# Design review: a nanobody against the avipoxvirus protein FPV003/FPV258

The target was the putative C-type lectin protein FPV003/FPV258 from Avipoxvirus, and the binder was a 119-residue nanobody. All structures and binding effects described here came from computation, with no measurements behind them.

Target sequence: MKSLILIAMLLMLDCANSLNCRGPYTSYNNKCIWVNRLDKMHHKKTYSEASTTCLITFPMGTLARRSLIDNEKDMKFISKFGMGQSLWIRDDKKPEVGKCAYTDGKTFGFSPCNATYGFVCID

Starting nanobody: EVQLVESGGGLVQPGGSLRLSCAASGFTFSKHPISWVRQAPGKGLEWVATISYDSSPIDYVDSVKGRFTISRDNAKKSLYLQMNSLRAEDTAVYYCAKADDRDPYGFYRGQGTLVTVSS

Predicted starting complex, target first:
Amino acid sequence: MKSLILIAMLLMLDCANSLNCRGPYTSYNNKCIWVNRLDKMHHKKTYSEASTTCLITFPMGTLARRSLIDNEKDMKFISKFGMGQSLWIRDDKKPEVGKCAYTDGKTFGFSPCNATYGFVCID
Amino acid sequence: EVQLVESGGGLVQPGGSLRLSCAASGFTFSKHPISWVRQAPGKGLEWVATISYDSSPIDYVDSVKGRFTISRDNAKKSLYLQMNSLRAEDTAVYYCAKADDRDPYGFYRGQGTLVTVSS
């Protein structure tokens, strides 16, 4: 209860003080990034569910593109806040049919798109 | 409680048109962006389009650009999707969707309305 009120108050401050990062997004390395590292199983999603969540959450974002995050700073951030979990992303390369791109903040790979992972959104 | 009710689906031939509607209640409709998403048989969810609270379209998925138009009527608490030049690959259950203010990892959607594009 009290944590939800604090979170709502922080979101209002972010809208007033952060010109580019609102809602669940955090400003890092000149980007608004959201790493879905929640502890609850209901937040893990198939690729299409994760992609849709980024696109309909306010503010609207997309799954992070590999080329945007494939650098030391962003990968360390994703690894830390993703707690080493597999997270859905978009790859610049066209994956094999039925395979989708992911990262754990250290490496990049492909998995069946119906696997359930966390995900990374970029605003 | 948030409720979203889709309607206007049906059977249509390729090249045809349909207009989908979504009636919204249980939240301040005029303060929220709203989206259309769809799910083809045996496929995952696909985002289609989003419209801002001021009725400006934000964006469309590439496969529907130039054919679909998202619109809203804030006074009637209604969202619309005008679908022209329909193709077989547009066959899906269409849902209107709103982000969950209390759980940023979730969203509300209705039961959906089926659009079948078949000769």

Numbering runs sequentially along each chain and follows no antibody scheme.

The starting design sat across a target helix and the loop after it. In CDR1, P33 and S35 rested on target F58 and I56, respectively. Framework L45 made a backbone hydrogen bond to target S48, while framework W47 covered target L55 and shared target M60 with I58 of CDR2.

In CDR3, A99 met target T57, and F107 lay on target T52 and I56. Binder P104 sat against target P24 and W34, with a backbone hydrogen bond to T57, and binder Y105 reached the target strand carrying W34 and N36.

Each mutant was built from, and compared with, the best design up to that point, called the incumbent.

## CDR3 and the target's strand

The first mutant changed Y to F at position 105. The tyrosine had hydrogen-bonded to target W34 and N36, packed against both and against L38, H43 and F119, and made a backbone hydrogen bond to K45. The predicted effect was negative. No reliable binding pose emerged. Phenylalanine lacks only the hydroxyl, so a wholly nonpolar ring may suit this partly polar site poorly.

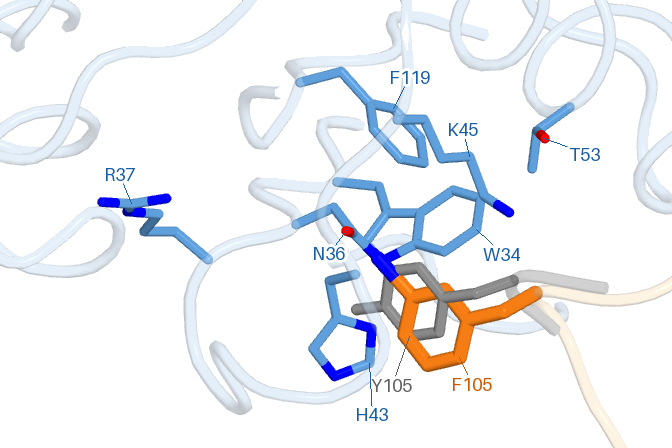
Y to F at position 105 near target W34, N36, H43 and F119, with the old side chain gray, the new one orange and target residues blue. The close-ups each come from a single predicted structure, whose polar contacts are dashed; a bond that most other predictions lack is treated as absent in the text.

Next came G to Y at position 106, where the glycine had no consistent contact with the target. This mutant outperformed the start in silico and became the incumbent. The tyrosine had no consistent contact in this model either, so the contacts did not explain the gain.

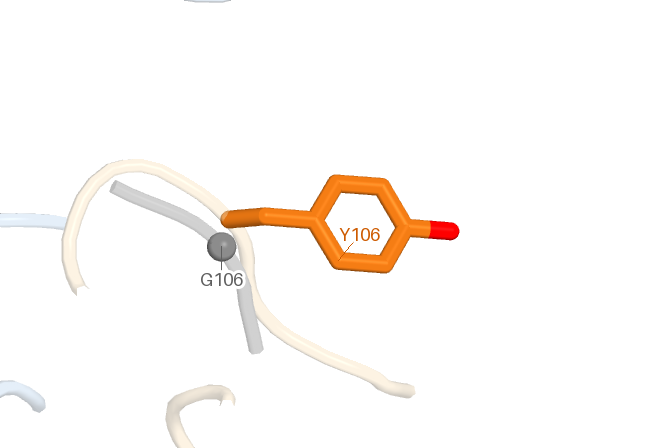
G to Y at position 106, with no target residue near enough to draw.

Two CDR3 edits were paired: A to I at position 97 and D to F at position 103. The alanine had grazed target I56, and the aspartate had rested on target H42 and hydrogen-bonded to it. Predicted affinity was far lower, and the binder could not be placed with confidence. Crowding near target I56 or loss of the polar contact could have been responsible.

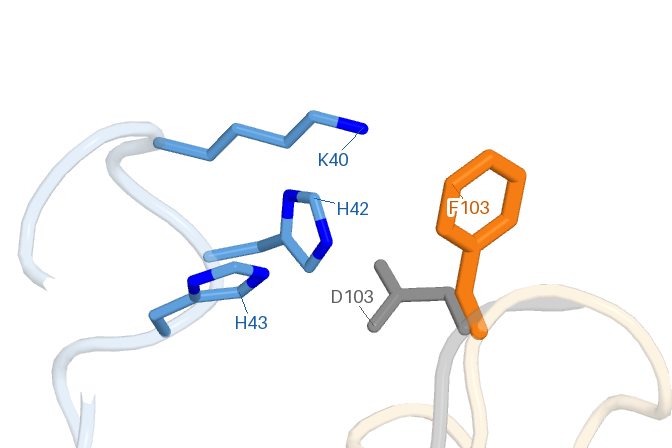
D to F at position 103, overlaid on the earlier design's pose beside target K40, H42 and H43.

## CDR1, CDR2 and the middle of CDR3

The edit S to N at position 30 replaced a CDR1 serine with no stable partner on the target. Predicted affinity was essentially unchanged, and the incumbent stayed. Asparagine found no partner either, as might be expected for a swap between small polar residues outside the contact surface.

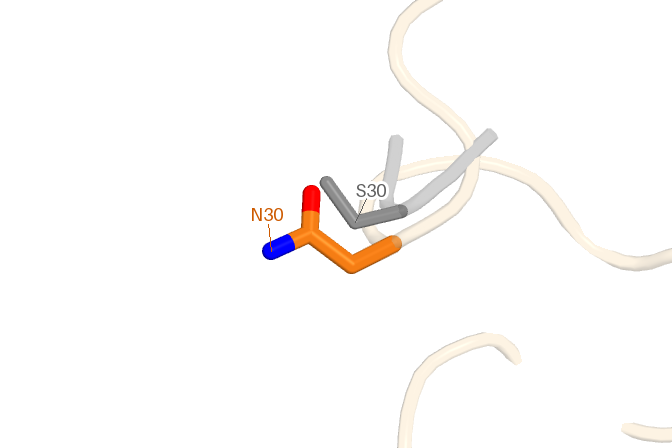
S to N at position 30, with no target residue within drawing range.

Another mutant combined P to Y at position 33 with Y to Q at position 105. The proline had lain on target F58. In the incumbent, binder Y105 touched target W34, N36, H43 and F119 and hydrogen-bonded to W34 and the R37 backbone. The predicted effect was positive, and both edits were carried forward.

Binder Y33 still met target F58. Binder Q105 packed against target W34, N36 and H43, hydrogen-bonded to H43 and kept the backbone bond to K45, while binder A99 regained its contact with target T57. An aromatic partner for target F58 or an amide beside target H43 may have helped, but neither edit was tested alone.

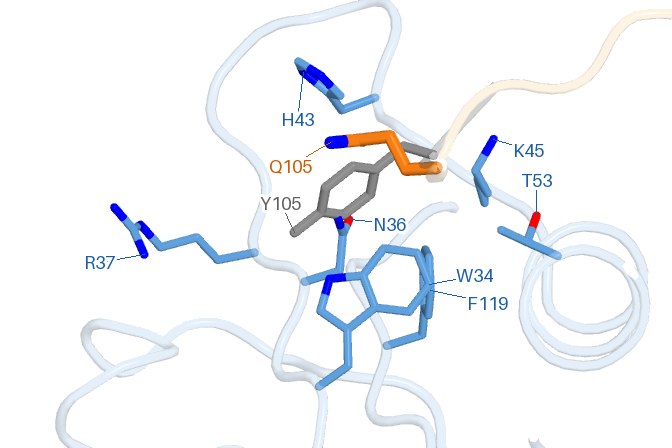
Y to Q at position 105, among target W34, N36, R37, H43 and K45.

In CDR2, T to F at position 50 replaced a threonine that touched target M60 and hydrogen-bonded to the backbone of target L55. This edit was expected to hurt badly. The model gave no dependable pose, plausibly because phenylalanine cannot make that bond and needs much more room.

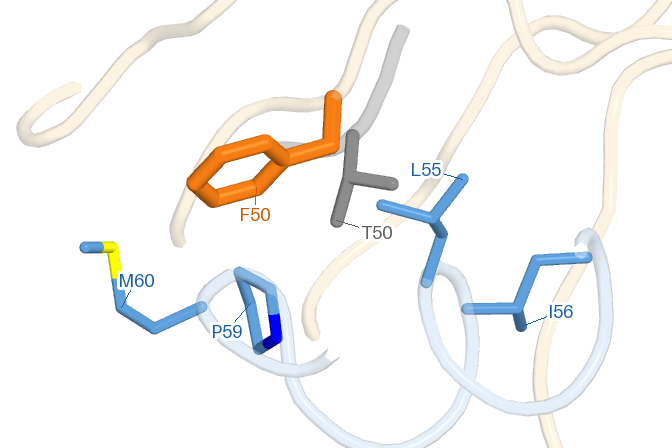
T to F at position 50, near target L55, I56, P59 and M60.

The edit Q to L at position 105 removed the amide that lay against target W34, N36 and H43 and bonded to H43. The mutant underperformed in silico. Leucine touched target W34, N36 and F119 and kept the backbone bond to K45, but it lost H43, and binder A99 left target T57. As with phenylalanine, purely hydrophobic bulk seemed a poor match here.

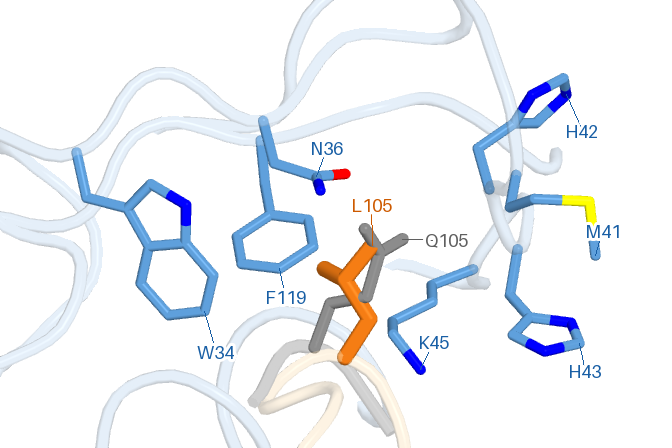
Q to L at position 105, with target W34, N36, H43, K45 and F119.

## Residues facing the target's helix and loops

One mutant joined S to W at position 35 with P to M at position 104. The serine had sat on target I56, and the proline on target P24 and W34, with its backbone bond to T57. The predicted effect was strongly negative, leaving no trustworthy pose. Tryptophan may have been too large, or CDR3 may have needed the rigidity of proline.

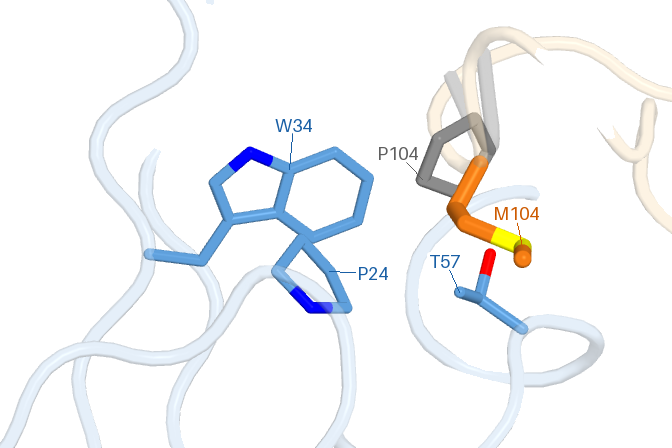
P to M at position 104, superimposed on the earlier design's pose near target P24, W34 and T57.

Within CDR1, Y to R at position 33 came with S to M at position 35. The old residues had contacted target F58 and I56, respectively. Predicted affinity fell sharply, and the binder's placement became uncertain. A charge facing a hydrophobic patch and a longer side chain at position 35 were both plausible causes.

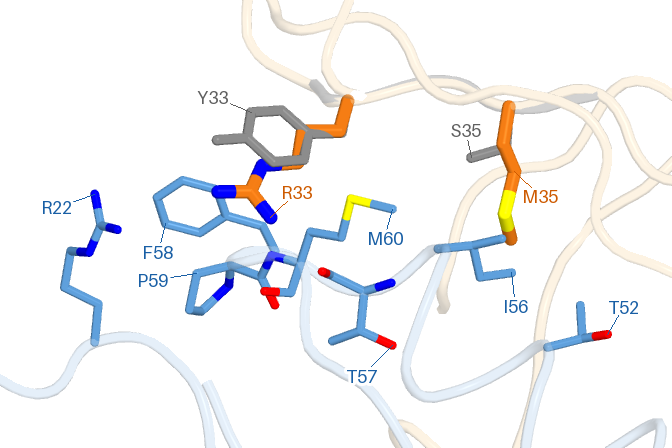
Y to R at position 33 and S to M at position 35, overlaid on the earlier design's pose near target I56, T57, F58 and M60.

The next pair was T to V at position 50 and F to T at position 107. The threonine had engaged target M60 and the L55 backbone, while the phenylalanine covered target T52 and I56. This mutant underperformed severely in silico and had no convincing pose. Valine resembles threonine without its hydroxyl, and threonine offers less surface than a ring, so either loss could have mattered.

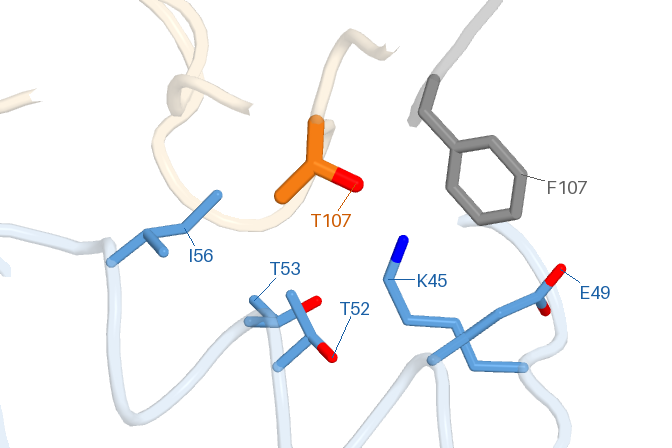
F to T at position 107, beside target E49, T52, T53 and I56.

## CDR3 near the target's histidines, with CDR1 and CDR2

The edits Q to G at position 105 and Y to D at position 106 came together. The glutamine had touched target W34, N36 and H43, and in this incumbent the tyrosine packed against and hydrogen-bonded to target H42 and H43. The predicted effect was about neutral, and neither edit was kept.

Glycine retained only the backbone bond to target K45, the new aspartate formed a salt bridge with that lysine, and binder D103 gained packing against target H42. The new contacts may have offset those lost.

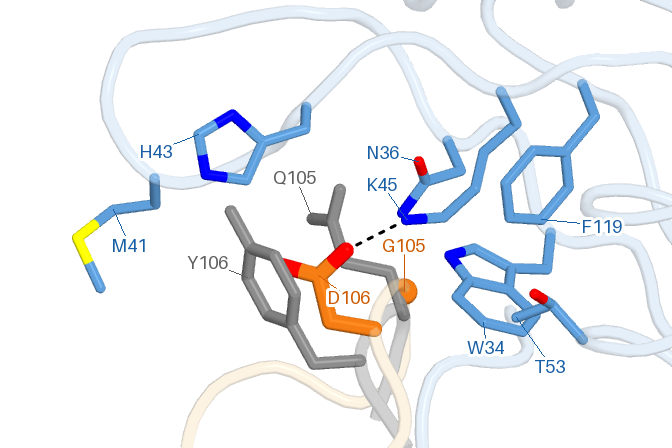
Q to G at position 105 and Y to D at position 106, near target W34, N36, H43 and K45.

Then S to D at position 35 was combined with Q to T at position 105, altering the residues that met target I56 and target W34, N36 and H43. Predicted affinity was much lower. No pose was reliable enough to show why, although burying a carboxylate against an isoleucine would probably be costly, and the branched threonine may also have contributed.

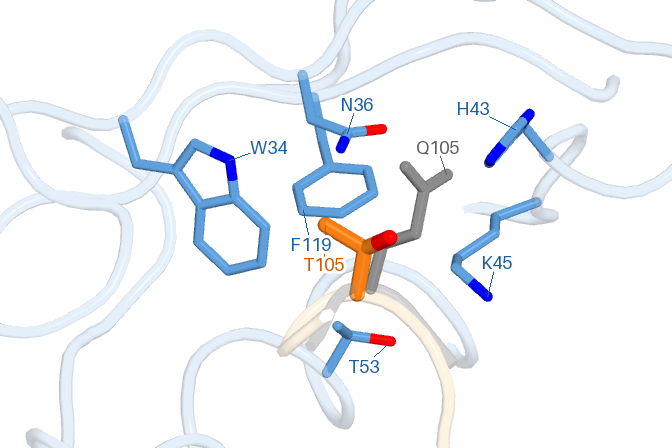
Q to T at position 105, placed on the earlier design's pose among target W34, N36, H43 and K45.

Another mutant carried D to I at position 59 and Y to L at position 106. The aspartate had touched target M60, and the tyrosine had bonded to target H42 and H43. The pair was expected to hurt greatly.

Isoleucine still met target M60, but leucine touched only target H42 and made no hydrogen bonds. Target M60 also lost binder W47 and I58 while gaining binder Y33. The missing bonds, the rearranged packing or both could account for the drop.

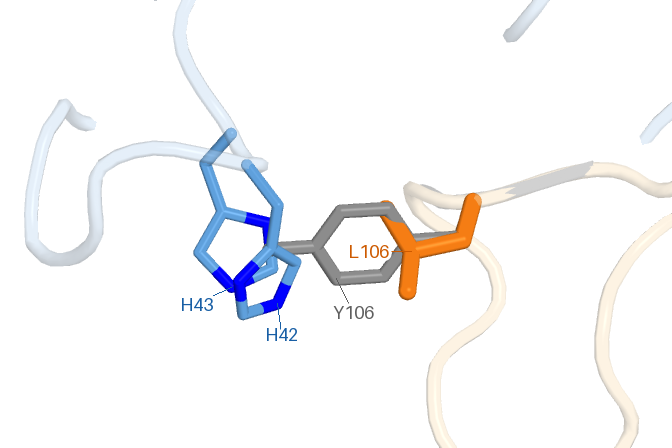
Y to L at position 106, next to target H42 and H43.

A single edit, S to I at position 35, replaced the serine lying against target I56. Its predicted effect was large and negative, with no credible pose. Every mutant that enlarged this serine fared similarly, suggesting that there was little spare room.

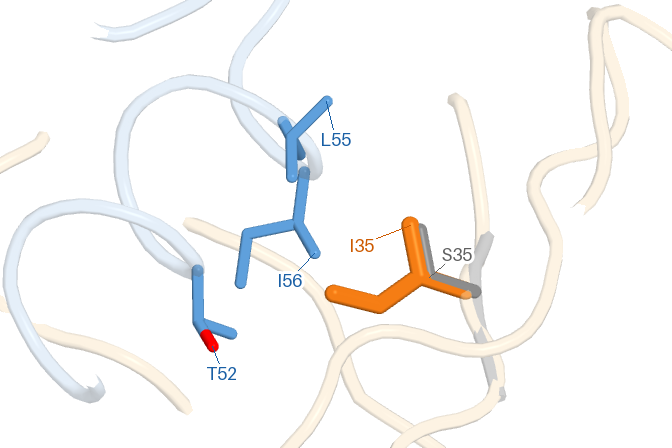
S to I at position 35, superimposed on the earlier design's pose near target T52, L55 and I56.

The edit Y to I at position 53 was paired with Q to G at position 105. The tyrosine had only brushed target F58, while the glutamine engaged target W34, N36 and H43. Predicted affinity was higher, and this mutant became the incumbent.

Isoleucine made no lasting contact, and glycine kept the backbone bond to target K45. Binder D103 gained packing against target H43, and binder L45 replaced F107 against target T52. Glycine may have let CDR3 settle differently, although the gain could not be assigned to either edit.

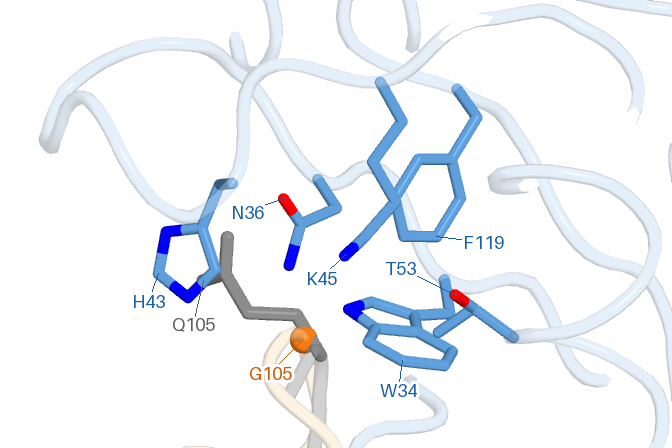
Q to G at position 105, with target W34, N36, H43, K45 and F119.

The edit D to H at position 103 replaced an aspartate that now lay against target H42 and H43 and hydrogen-bonded to both. Predicted affinity was lower, so the aspartate stayed. Histidine held no stable contact, and binder P104 lost its backbone bond to target T57, though binder Y106 picked up target H43. A compact carboxylate probably complemented the target's histidines better than another imidazole did.

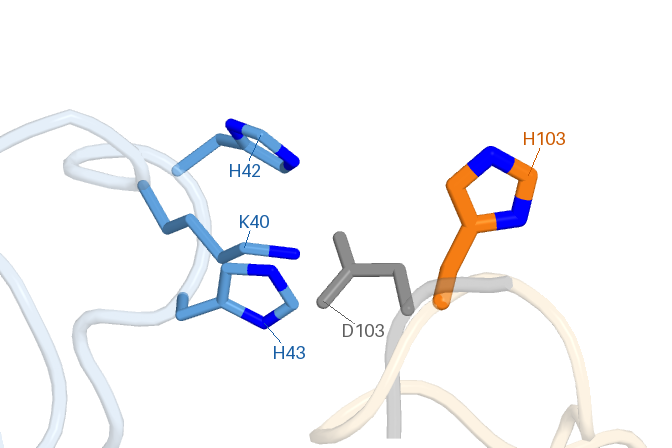
D to H at position 103, near target K40, H42 and H43.

## The interface as a whole

The best design overall differed from the start by P to Y at position 33, Y to I at position 53, Y to G at position 105 and G to Y at position 106. It far outperformed the start in silico, and its interface was modelled with confidence.

Its sequence: EVQLVESGGGLVQPGGSLRLSCAASGFTFSKHYISWVRQAPGKGLEWVATISIDSSPIDYVDSVKGRFTISRDNAKKSLYLQMNSLRAEDTAVYYCAKADDRDPGYFYRGQGTLVTVSS

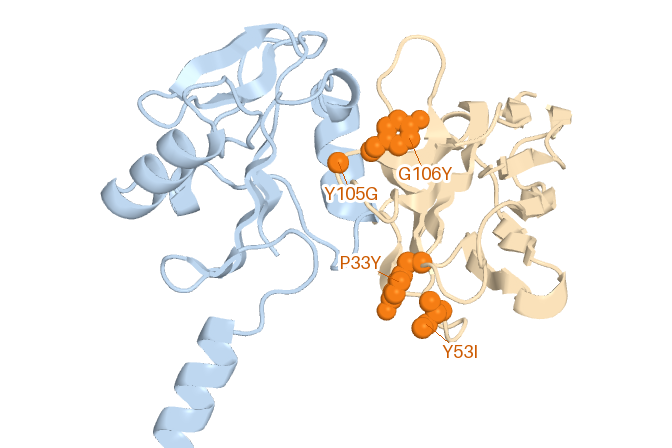
The whole final complex, with the target pale blue, the binder pale orange and side chains that differ from the start as orange spheres.

The predictions favored hydrophobic cover for the target's helix and adjoining loop: binder Y33 on target F58, W47 on target L55 and M60, I58 on target M60, and F107 on target I56. Among these they favored small hydroxyl-bearing residues, binder S35 and T50. In CDR3 they favored aspartate at position 103 facing target H42 and H43, and tyrosine at 106, although that ring had no steady contact in the final model. Backbone hydrogen bonds joined binder L45, P104 and G105 to target S48, T57 and K45, respectively.

The predictions argued against added bulk at binder positions 35 and 50, histidine at 103, and purely hydrophobic side chains at 105, where both glutamine and glycine appeared in improved mutants. Support for binder Y33, I53, P104, G105 and F107 was less direct, because it came only from paired edits.